The binder, a nanobody, covers a mostly helical surface of a DUF86 domain-containing protein from Anaerolineae, where hydrophobic side chains lie among polar and charged ones. Every structure and outcome here comes from computation, not measurement.

Target: MRSEAQYLIDMVEAADAVARFLDGIERDAFLQDELRQSAVIQKIGVIGEAAGKISPELRGRYPDVSWSKIVGMRNLLVHGYFSIKETIVWTTATQSVPQLRTRISKILVQEFGIKL

Starting binder: QVKLQQSGGGLVQPGGSLRLSCAASESISGIYINGWYRQAPGNQRELVATILSAGDTSYADSVKGRFTISRDNAKNTVYLQMNNLEPGDTAVYYCNLLRVWFLQILAEYWGQGTQVTVSS

A model of the two together, with the target as the first chain:
Amino acid sequence: MRSEAQYLIDMVEAADAVARFLDGIERDAFLQDELRQSAVIQKIGVIGEAAGKISPELRGRYPDVSWSKIVGMRNLLVHGYFSIKETIVWTTATQSVPQLRTRISKILVQEFGIKL
Amino acid sequence: QVKLQQSGGGLVQPGGSLRLSCAASESISGIYINGWYRQAPGNQRELVATILSAGDTSYADSVKGRFTISRDNAKNTVYLQMNNLEPGDTAVYYCNLLRVWFLQILAEYWGQGTQVTVSS
Repeated sequence: MRSEAQYLIDMVEAADAVARFLDGIERDAFLQDELRQSAVIQKIGVIGEAAGKISPELRGRYPDVSWSKIVGMRNLLVHGYFSIKETIVWTTATQSVPQLRTRISKILVQEFGIKL
Repeated sequence: QVKLQQSGGGLVQPGGSLRLSCAASESISGIYINGWYRQAPGNQRELVATILSAGDTSYADSVKGRFTISRDNAKNTVYLQMNNLEPGDTAVYYCNLLRVWFLQILAEYWGQGTQVTVSS
């Protein structure tokens, strides 16, 4: 059985992958890069799936994480050069995901003594 | 409830300039996207420019080099500076604010619209 600690680690590793995929990438380049967009969306989906495996008890101890907003992958159509949907993906990947990564890494230390 | 109040439109000759303003009724914190959209009669509304809470900007190809989006956080106001206007820029312009978290729109606000007319 996969432990809760491993699901939290999965979230951190997926967040780190998003950061690697966007290293050195500007928004305008991202908006035109369908392959990179797809890769980022896939990793955001991994975060959502792993978050869904966290027990209600642990999630209840950290209500500031807004778990319900994270669980599951949004069905987001990504196409067009200047679509607001791609900007929402970019904003999620560059702002929401790093903030979540910080919170999840603190939970790993507090609940399991794991420092990544 | 955030209200977005627009101003600054009007009639201008080709080659002219206008600056549109969009004032929010209160300061906005967190992760958000400000946008300018436009809609000409018979067309779909199109995204013209965005500025993120982090400050980076992006533009539609049709306006790059002519339009500049900016934000004054002290005034809670977003601007669209439109230079070298063409008849094809004639539209109702709408400002917009989206609060965002993890692929979700938490809140969506629209200004009332401002007519821009570019005619000889």

Numbering is sequential along each chain, not by an antibody scheme. Every swap is in the binder and is judged against the incumbent, the best design so far, which changes only when beaten.

Can Ile31Tyr be regarded as beneficial for engaging the target? Ile31, in CDR1, rests against target Gln95 and Ser96.

Result: No, it is predicted to be inconsequential. Tyrosine keeps both contacts and hydrogen-bonds to target Gln99, but binder Ser53 and Phe102 lose hydrogen bonds, perhaps cancelling the gain.

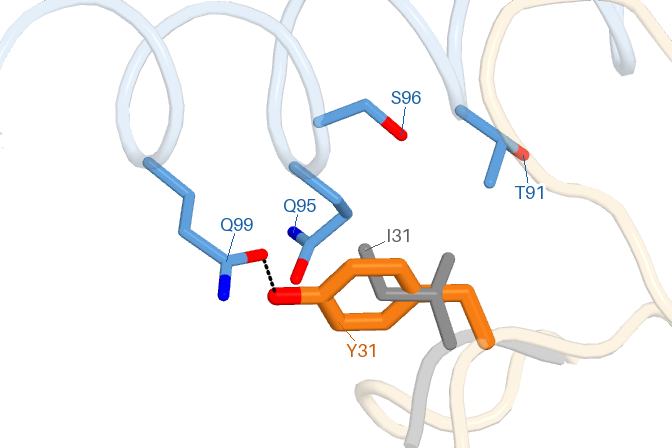
Ile31Tyr near target Gln95, Ser96 and Gln99, with the old side chain gray, the new orange and target residues blue. Dashes in these pictures mark polar contacts in a single prediction; the text goes by what most predictions agree on, which may be fewer bonds.

Is the Leu103Gln variant predicted to bind less well than the incumbent? Leu103, in CDR3, nestles against target Ile44, Val89 and Thr92, its backbone hydrogen-bonding to Thr92.

Result: Yes, far less well in the prediction, which finds no reliable pose. A polar amide probably suits this greasy patch poorly.

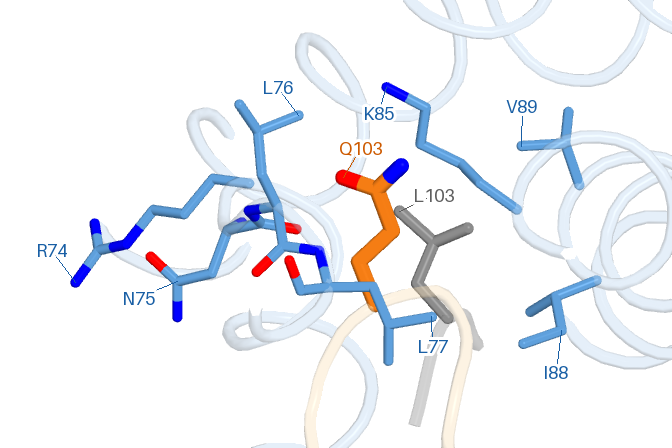
Leu103Gln with target Leu76, Ile88 and Val89.

Would you expect Leu52Ile, Ala54Ile, Trp101Ser and Gln104Arg to loosen the binder's hold? In CDR2, Leu52 touches target Arg27 and Ala54 grazes Gln95. In CDR3, Trp101 lies against target Lys69, Ser96 and Gln99, while Gln104 touches Lys69 and Arg74 and hydrogen-bonds to Lys69's backbone.

Result: Yes, the modelled hold loosens greatly, leaving no convincing pose. Losing tryptophan's broad ring or adding positive charge beside target Lys69 and Arg74 could be responsible, but neither is tested alone.

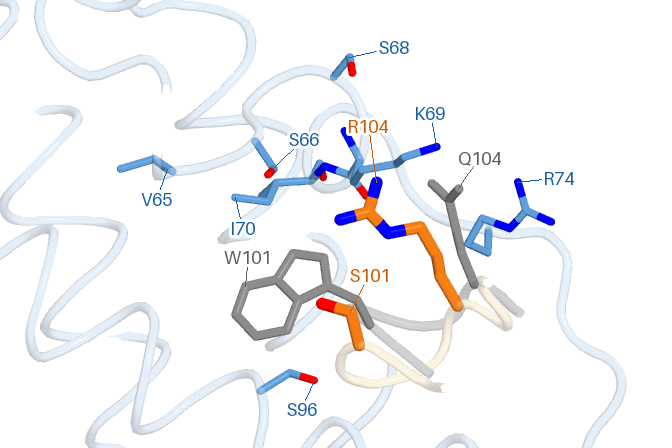
Trp101Ser and Gln104Arg, overlaid on the earlier pose, near target Lys69, Arg74 and Ser96.

What happens to binding with Phe102Ser? This CDR3 ring sits among target Ile44, Ile47, Ile70, Val97 and Leu100, and its backbone hydrogen-bonds to Ser96.

Result: Predicted binding gets much weaker, and the binder cannot be placed with confidence. Small, polar serine presumably leaves this hydrophobic pocket unfilled.

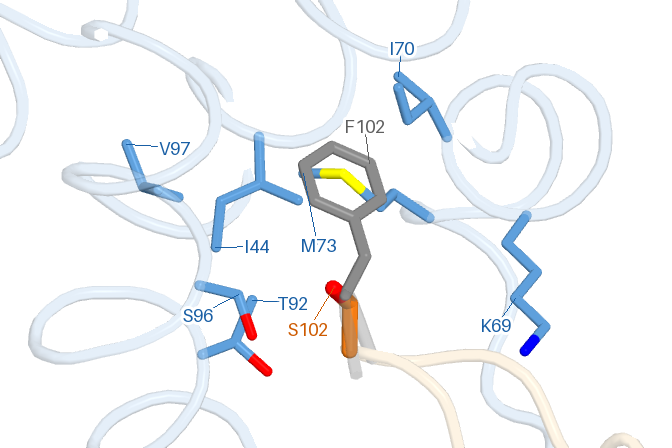
Phe102Ser with target Ile44, Ile70 and Val97.

Does binding survive Leu52Thr, Ala54Asn, Leu98Trp and Leu106Asp intact? Leu52 meets target Arg27 and Ala54 brushes Gln95, while in CDR3 Leu98 touches target Ile84 and Leu106 touches Lys69.

Result: No, it is predicted to weaken. Thr52 makes only glancing contact, Asn54 hydrogen-bonds to target Gln95, Trp98 spreads over Tyr81, Ile84 and Ile88, and Asp106 forms a salt bridge with Lys69. Binder Asp56 gains a hydrogen bond to target Trp90 but loses its salt bridge to Arg27, which may outweigh the additions.

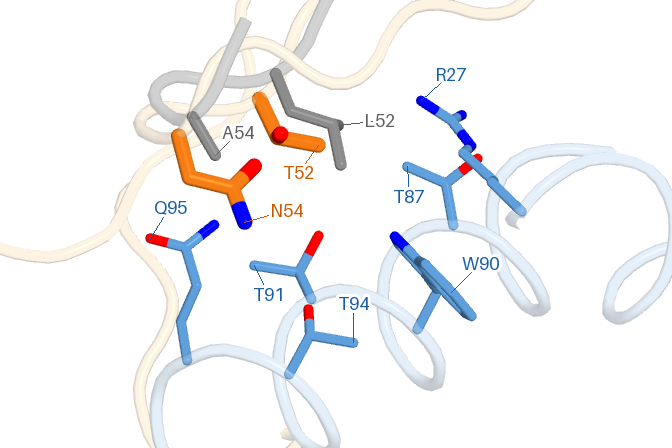
Leu52Thr and Ala54Asn near target Arg27, Thr91 and Gln95.

Does Leu52Ala, which trims the side chain resting on target Arg27, weaken the modelled interaction?

Result: No, the computed interaction is essentially unaffected. Alanine only skims target Arg27, Thr91 and Gln95. Binder Asp56 now leans on Arg27 and hydrogen-bonds to target Trp90, while binder Ser58 loses its bond to target Asp28. Leucine's bulk appears dispensable.

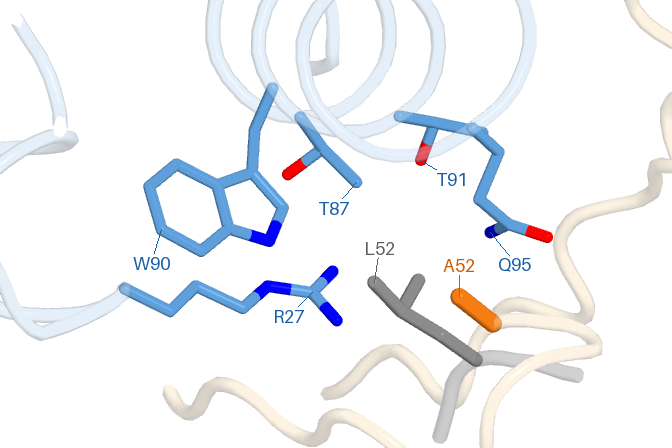
Leu52Ala near target Arg27, Trp90 and Thr91.

Can Leu52Lys, at that same position against target Arg27, be regarded as beneficial?

Result: No, it is predicted to be severely detrimental. Lysine brings positive charge close to Arg27, which loses its hydrogen bonds with binder Thr50 and Asp56 and its salt bridge with Asp56. Repulsion probably disrupts this network.

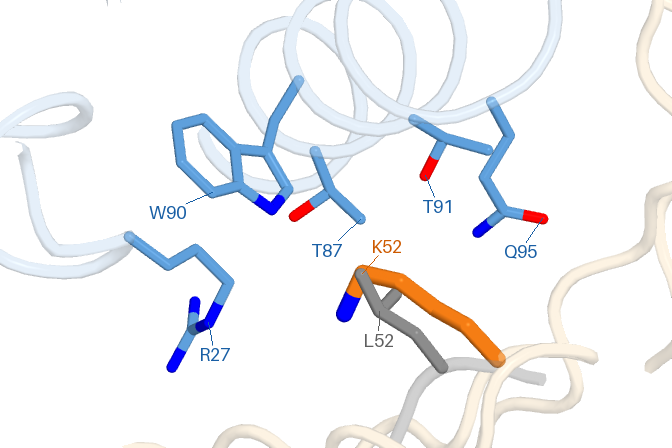
Leu52Lys beside target Arg27, Thr87 and Trp90.

Is a variant with Thr50Asp, Val100Tyr, Phe102Asn and Leu103Val expected to bind less well? Thr50, in CDR2, hydrogen-bonds to target Arg27, and Val100, in CDR3, touches Ile88. Phe102 and Leu103 occupy the hydrophobic site around target Ile44.

Result: Yes, modelled binding is far poorer, with no dependable pose. Polar Asn102 is a plausible culprit, echoing Phe102Ser, though the other swaps may contribute.

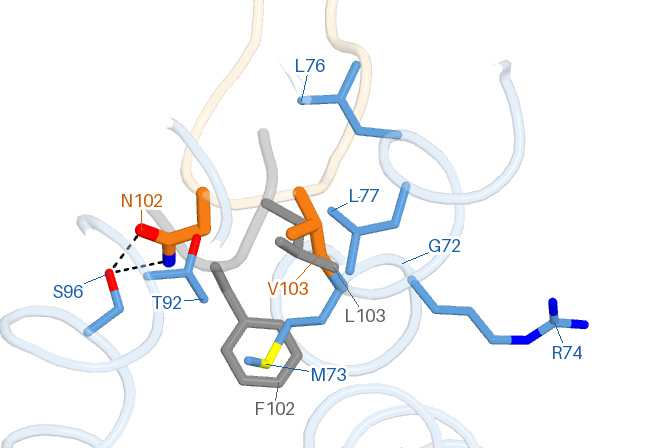
Leu103Val and Phe102Asn near target Met73, Leu76 and Thr92.

Would you expect Thr50Ser to loosen the hold? Thr50's contact is its hydrogen bond to target Arg27.

Result: Yes, the predicted hold loosens. Serine keeps that bond, so the contacts do not explain the loss. Threonine's extra methyl group may help steady the side chain.

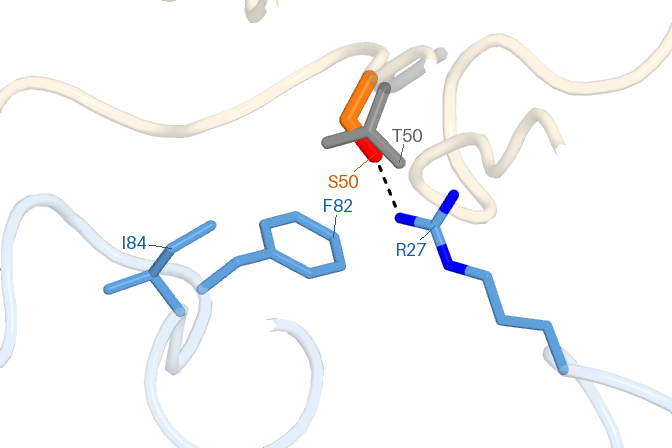
Thr50Ser with target Arg27, Phe82 and Ile84.

What happens with Asp56Asn, Phe102Trp, Leu103Phe and Ile105Phe? Asp56, in CDR2, holds target Arg27 by a salt bridge and a backbone hydrogen bond. Phe102 and Leu103 flank target Ile44, and Ile105, in CDR3, touches Ile88.

Result: Computed binding gets much weaker, and no trustworthy pose emerges. Asparagine removes the charge that pairs with Arg27, and the larger side chains may crowd the hydrophobic site; the effects cannot be separated.

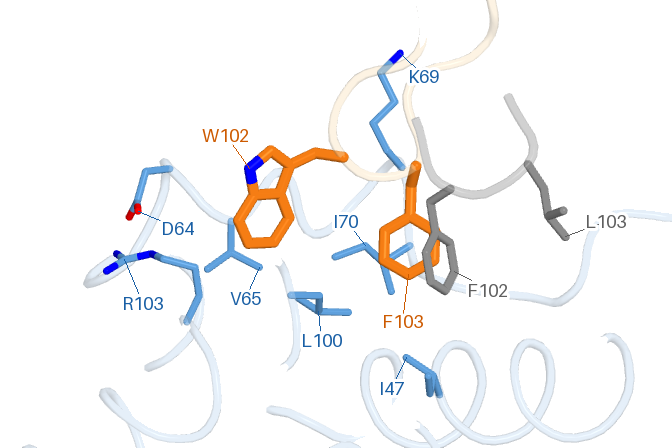
Leu103Phe and Phe102Trp, overlaid on the earlier pose, near target Ile47, Ile70 and Leu100.

Does binding survive Ile33Asn, Ser53Thr, Thr57His and Ile105Val intact? Ile33, in CDR1, rests on target Thr87 and Ile88. In CDR2, Ser53 hydrogen-bonds to target Gln95 and Thr57 grazes Arg27. Ile105 touches target Ile88.

Result: No, it weakens sharply in the prediction, and the pose becomes uncertain. An amide against target Ile88 may be costly, but no single swap can be blamed.

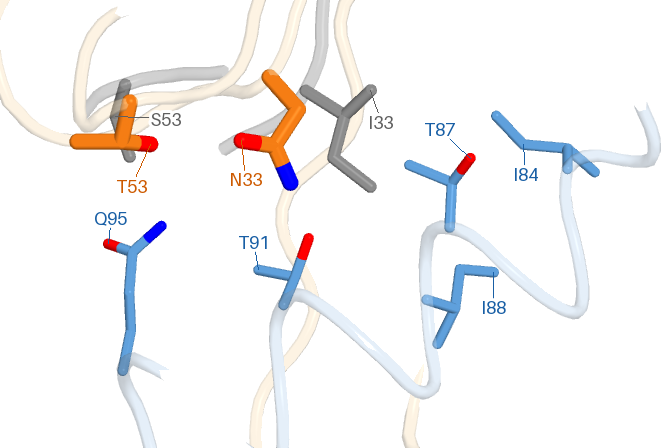
Ile33Asn and Ser53Thr, overlaid on the earlier pose, near target Thr87, Ile88 and Gln95.

Do Ile31Pro, Ser53Asn, Val100Ile and Gln104Lys weaken the predicted interaction? Ile31 touches target Gln95 and Ser96, Ser53 bonds to Gln95, Val100 meets Ile88, and Gln104 bonds to Lys69's backbone and touches Arg74.

Result: No, the modelled interaction is about the same. Pro31 still touches target Gln95, Asn53 keeps the hydrogen bond, Ile100 adds Thr91, and Lys104 only brushes Ser68 and Lys69. These positions seem tolerant, although gains and losses could be cancelling.

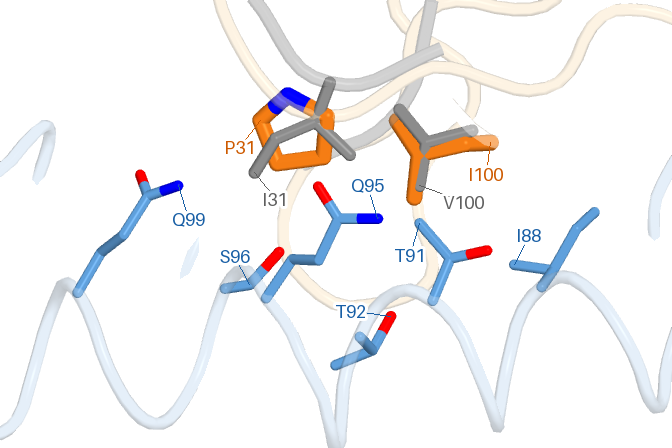
Ile31Pro and Val100Ile near target Ile88, Thr91 and Gln95.

Can Ile33Glu, replacing the side chain that covers target Thr87 and Ile88, be regarded as beneficial?

Result: No, it is predicted to be highly detrimental. Glutamate hydrogen-bonds to target Thr91 but gives up the original packing, and binder Leu52 and Asp56 lose their grip on target Arg27. Burying a charge here probably costs more than the new bonds repay.

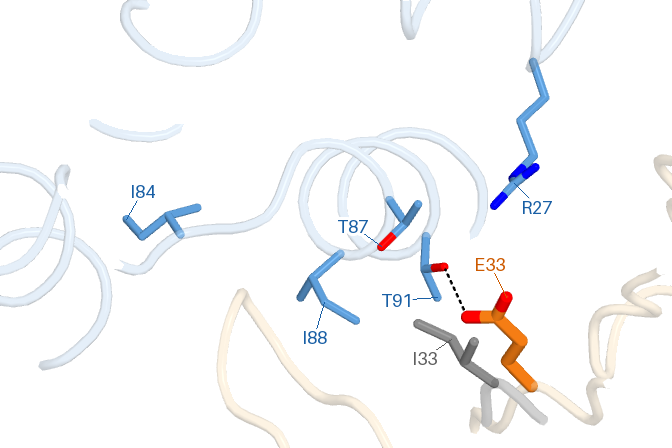
Ile33Glu with target Thr87, Ile88 and Thr91.

Is a variant with Ile33Tyr, Tyr59Gly, Val100Ile and Phe102Trp predicted to bind less well? Ile33 touches target Thr87 and Ile88, Tyr59 in CDR2 has no lasting contact, Val100 meets Ile88, and Phe102 fills the pocket.

Result: Yes, less well, as modelled. Tyr33 shifts to target Ile84 and Thr87, Gly59 makes no steady contact, and Ile100 stays on Ile88. Trp102 reaches target Met73 and Thr92 but leaves Ile44 and Ile47, while binder Ser53 and Asp56 lose hydrogen bonds. The bigger rings may fit awkwardly, or glycine may destabilize the nanobody.

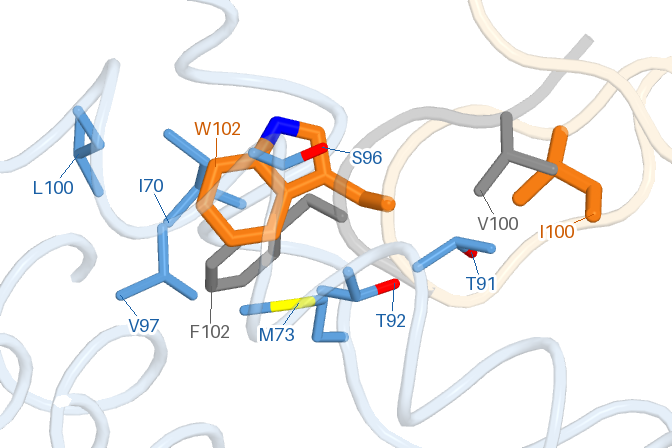
Phe102Trp and Val100Ile near target Ile70, Met73 and Thr92.

Would you expect Ile33Ala, Leu52Met, Leu103His and Leu106Ser to loosen the hold? Ile33 rests on target Thr87 and Ile88, Leu52 on Arg27, Leu103 on Ile44, Val89 and Thr92, and Leu106 on Lys69.

Result: Yes, the predicted hold loosens drastically, with no credible pose. Polar His103 recalls Leu103Gln, and the smaller Ala33 and Ser106 may add to the damage.

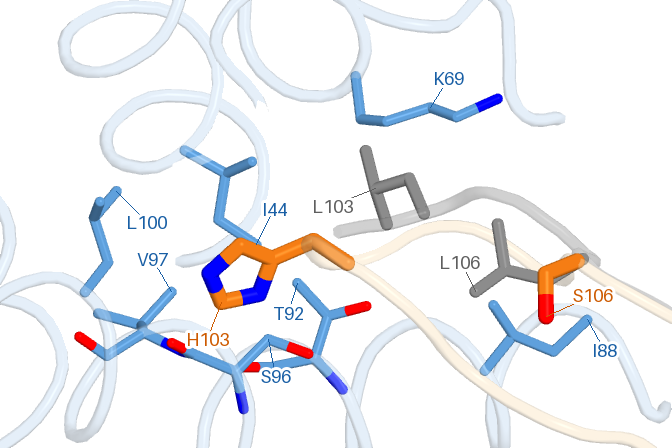
Leu103His and Leu106Ser, overlaid on the earlier pose, near target Ile44, Lys69 and Thr92.

What happens with Leu52Asn, Ser53Asn, Leu98Ile and Gln104Lys? Leu52 touches target Arg27, Ser53 bonds to Gln95, Leu98 meets Ile84, and Gln104 lies against Lys69 and Arg74.

Result: Predicted binding improves, and this variant becomes the incumbent. Asn52 hydrogen-bonds to target Thr91, Asn53 retains Gln95, Ile98 moves onto Ile88, and Lys104 makes only light contact. Binder Asp56 keeps its salt bridge and adds a bond to target Trp90, though some hydrogen bonds to Arg27 and Asp28 vanish. Ser53Asn and Gln104Lys appeared earlier in a neutral trial, so Asn52 or Ile98 may matter more, but neither is isolated.

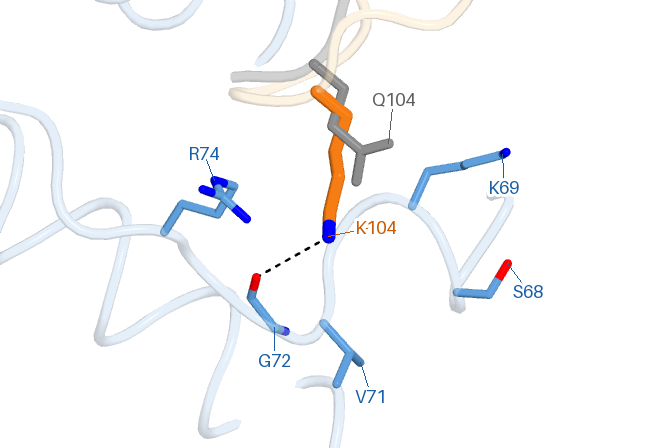
Gln104Lys near target Ser68, Lys69 and Arg74.

Does the new incumbent's binding survive Ile105Val intact? Ile105 rests on target Ile88.

Result: Yes, and it is predicted to improve, so the swap is kept. Valine lies against target Tyr81, which binder Glu108 now touches and hydrogen-bonds to, and binder Thr50 meets target Ile84. The shorter side chain may let CDR3 settle toward Tyr81. Its presence in an earlier, much poorer variant shows how combinations can obscure a useful swap.

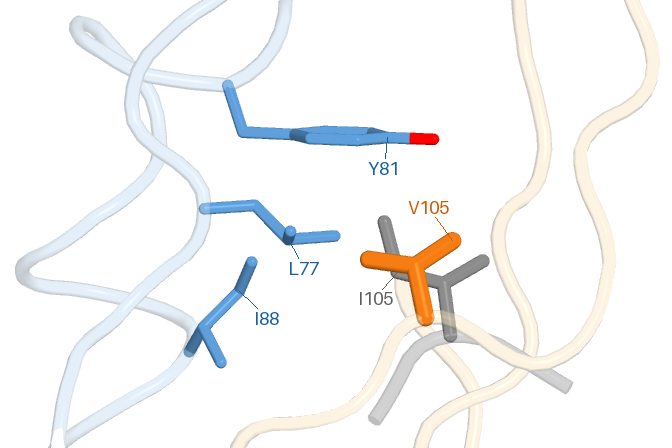
Ile105Val with target Leu77, Tyr81 and Ile88.

The best design carries Leu52Asn, Ser53Asn, Leu98Ile, Gln104Lys and Ile105Val. It is predicted to bind better than the start, with a confidently modelled interface.

Final binder: QVKLQQSGGGLVQPGGSLRLSCAASESISGIYINGWYRQAPGNQRELVATINNAGDTSYADSVKGRFTISRDNAKNTVYLQMNNLEPGDTAVYYCNLIRVWFLKVLAEYWGQGTQVTVSS

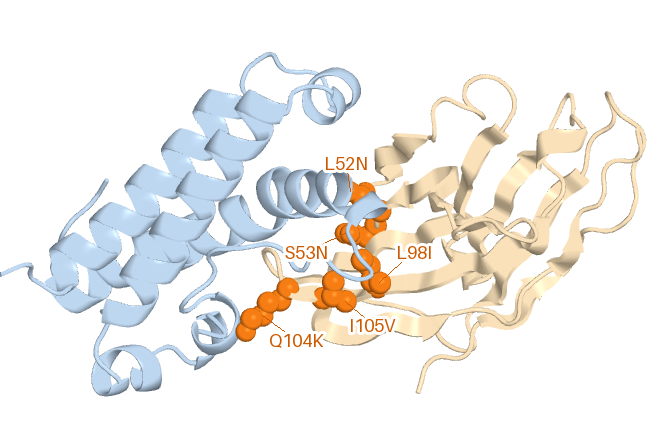
The final complex, target pale blue and binder pale orange, with changed side chains as orange spheres.

What does this target want from a binder? The predictions favor a hydrophobic CDR3 anchor, with Phe102 in the pocket of target Ile44, Ile47, Ile70, Val97 and Leu100, and Leu103 alongside. They also favor compact, branched side chains: Ile33 and Ile98 on target Ile88, and Val105 on Tyr81. In CDR2 they favor keeping Thr50, pairing acidic Asp56 with target Arg27, and offering neutral hydrogen-bonding groups, such as Asn52 and Asn53, to target Thr91 and Gln95. Binder positions 31 and 104 look more forgiving.

The predictions argue against polar side chains at binder positions 102 and 103, negative charge at 33, and positive charge at 52. Larger rings at the anchor appear only in poorer combinations, and an extra hydrogen bond seems a bad trade when it costs hydrophobic packing or the salt bridge to target Arg27.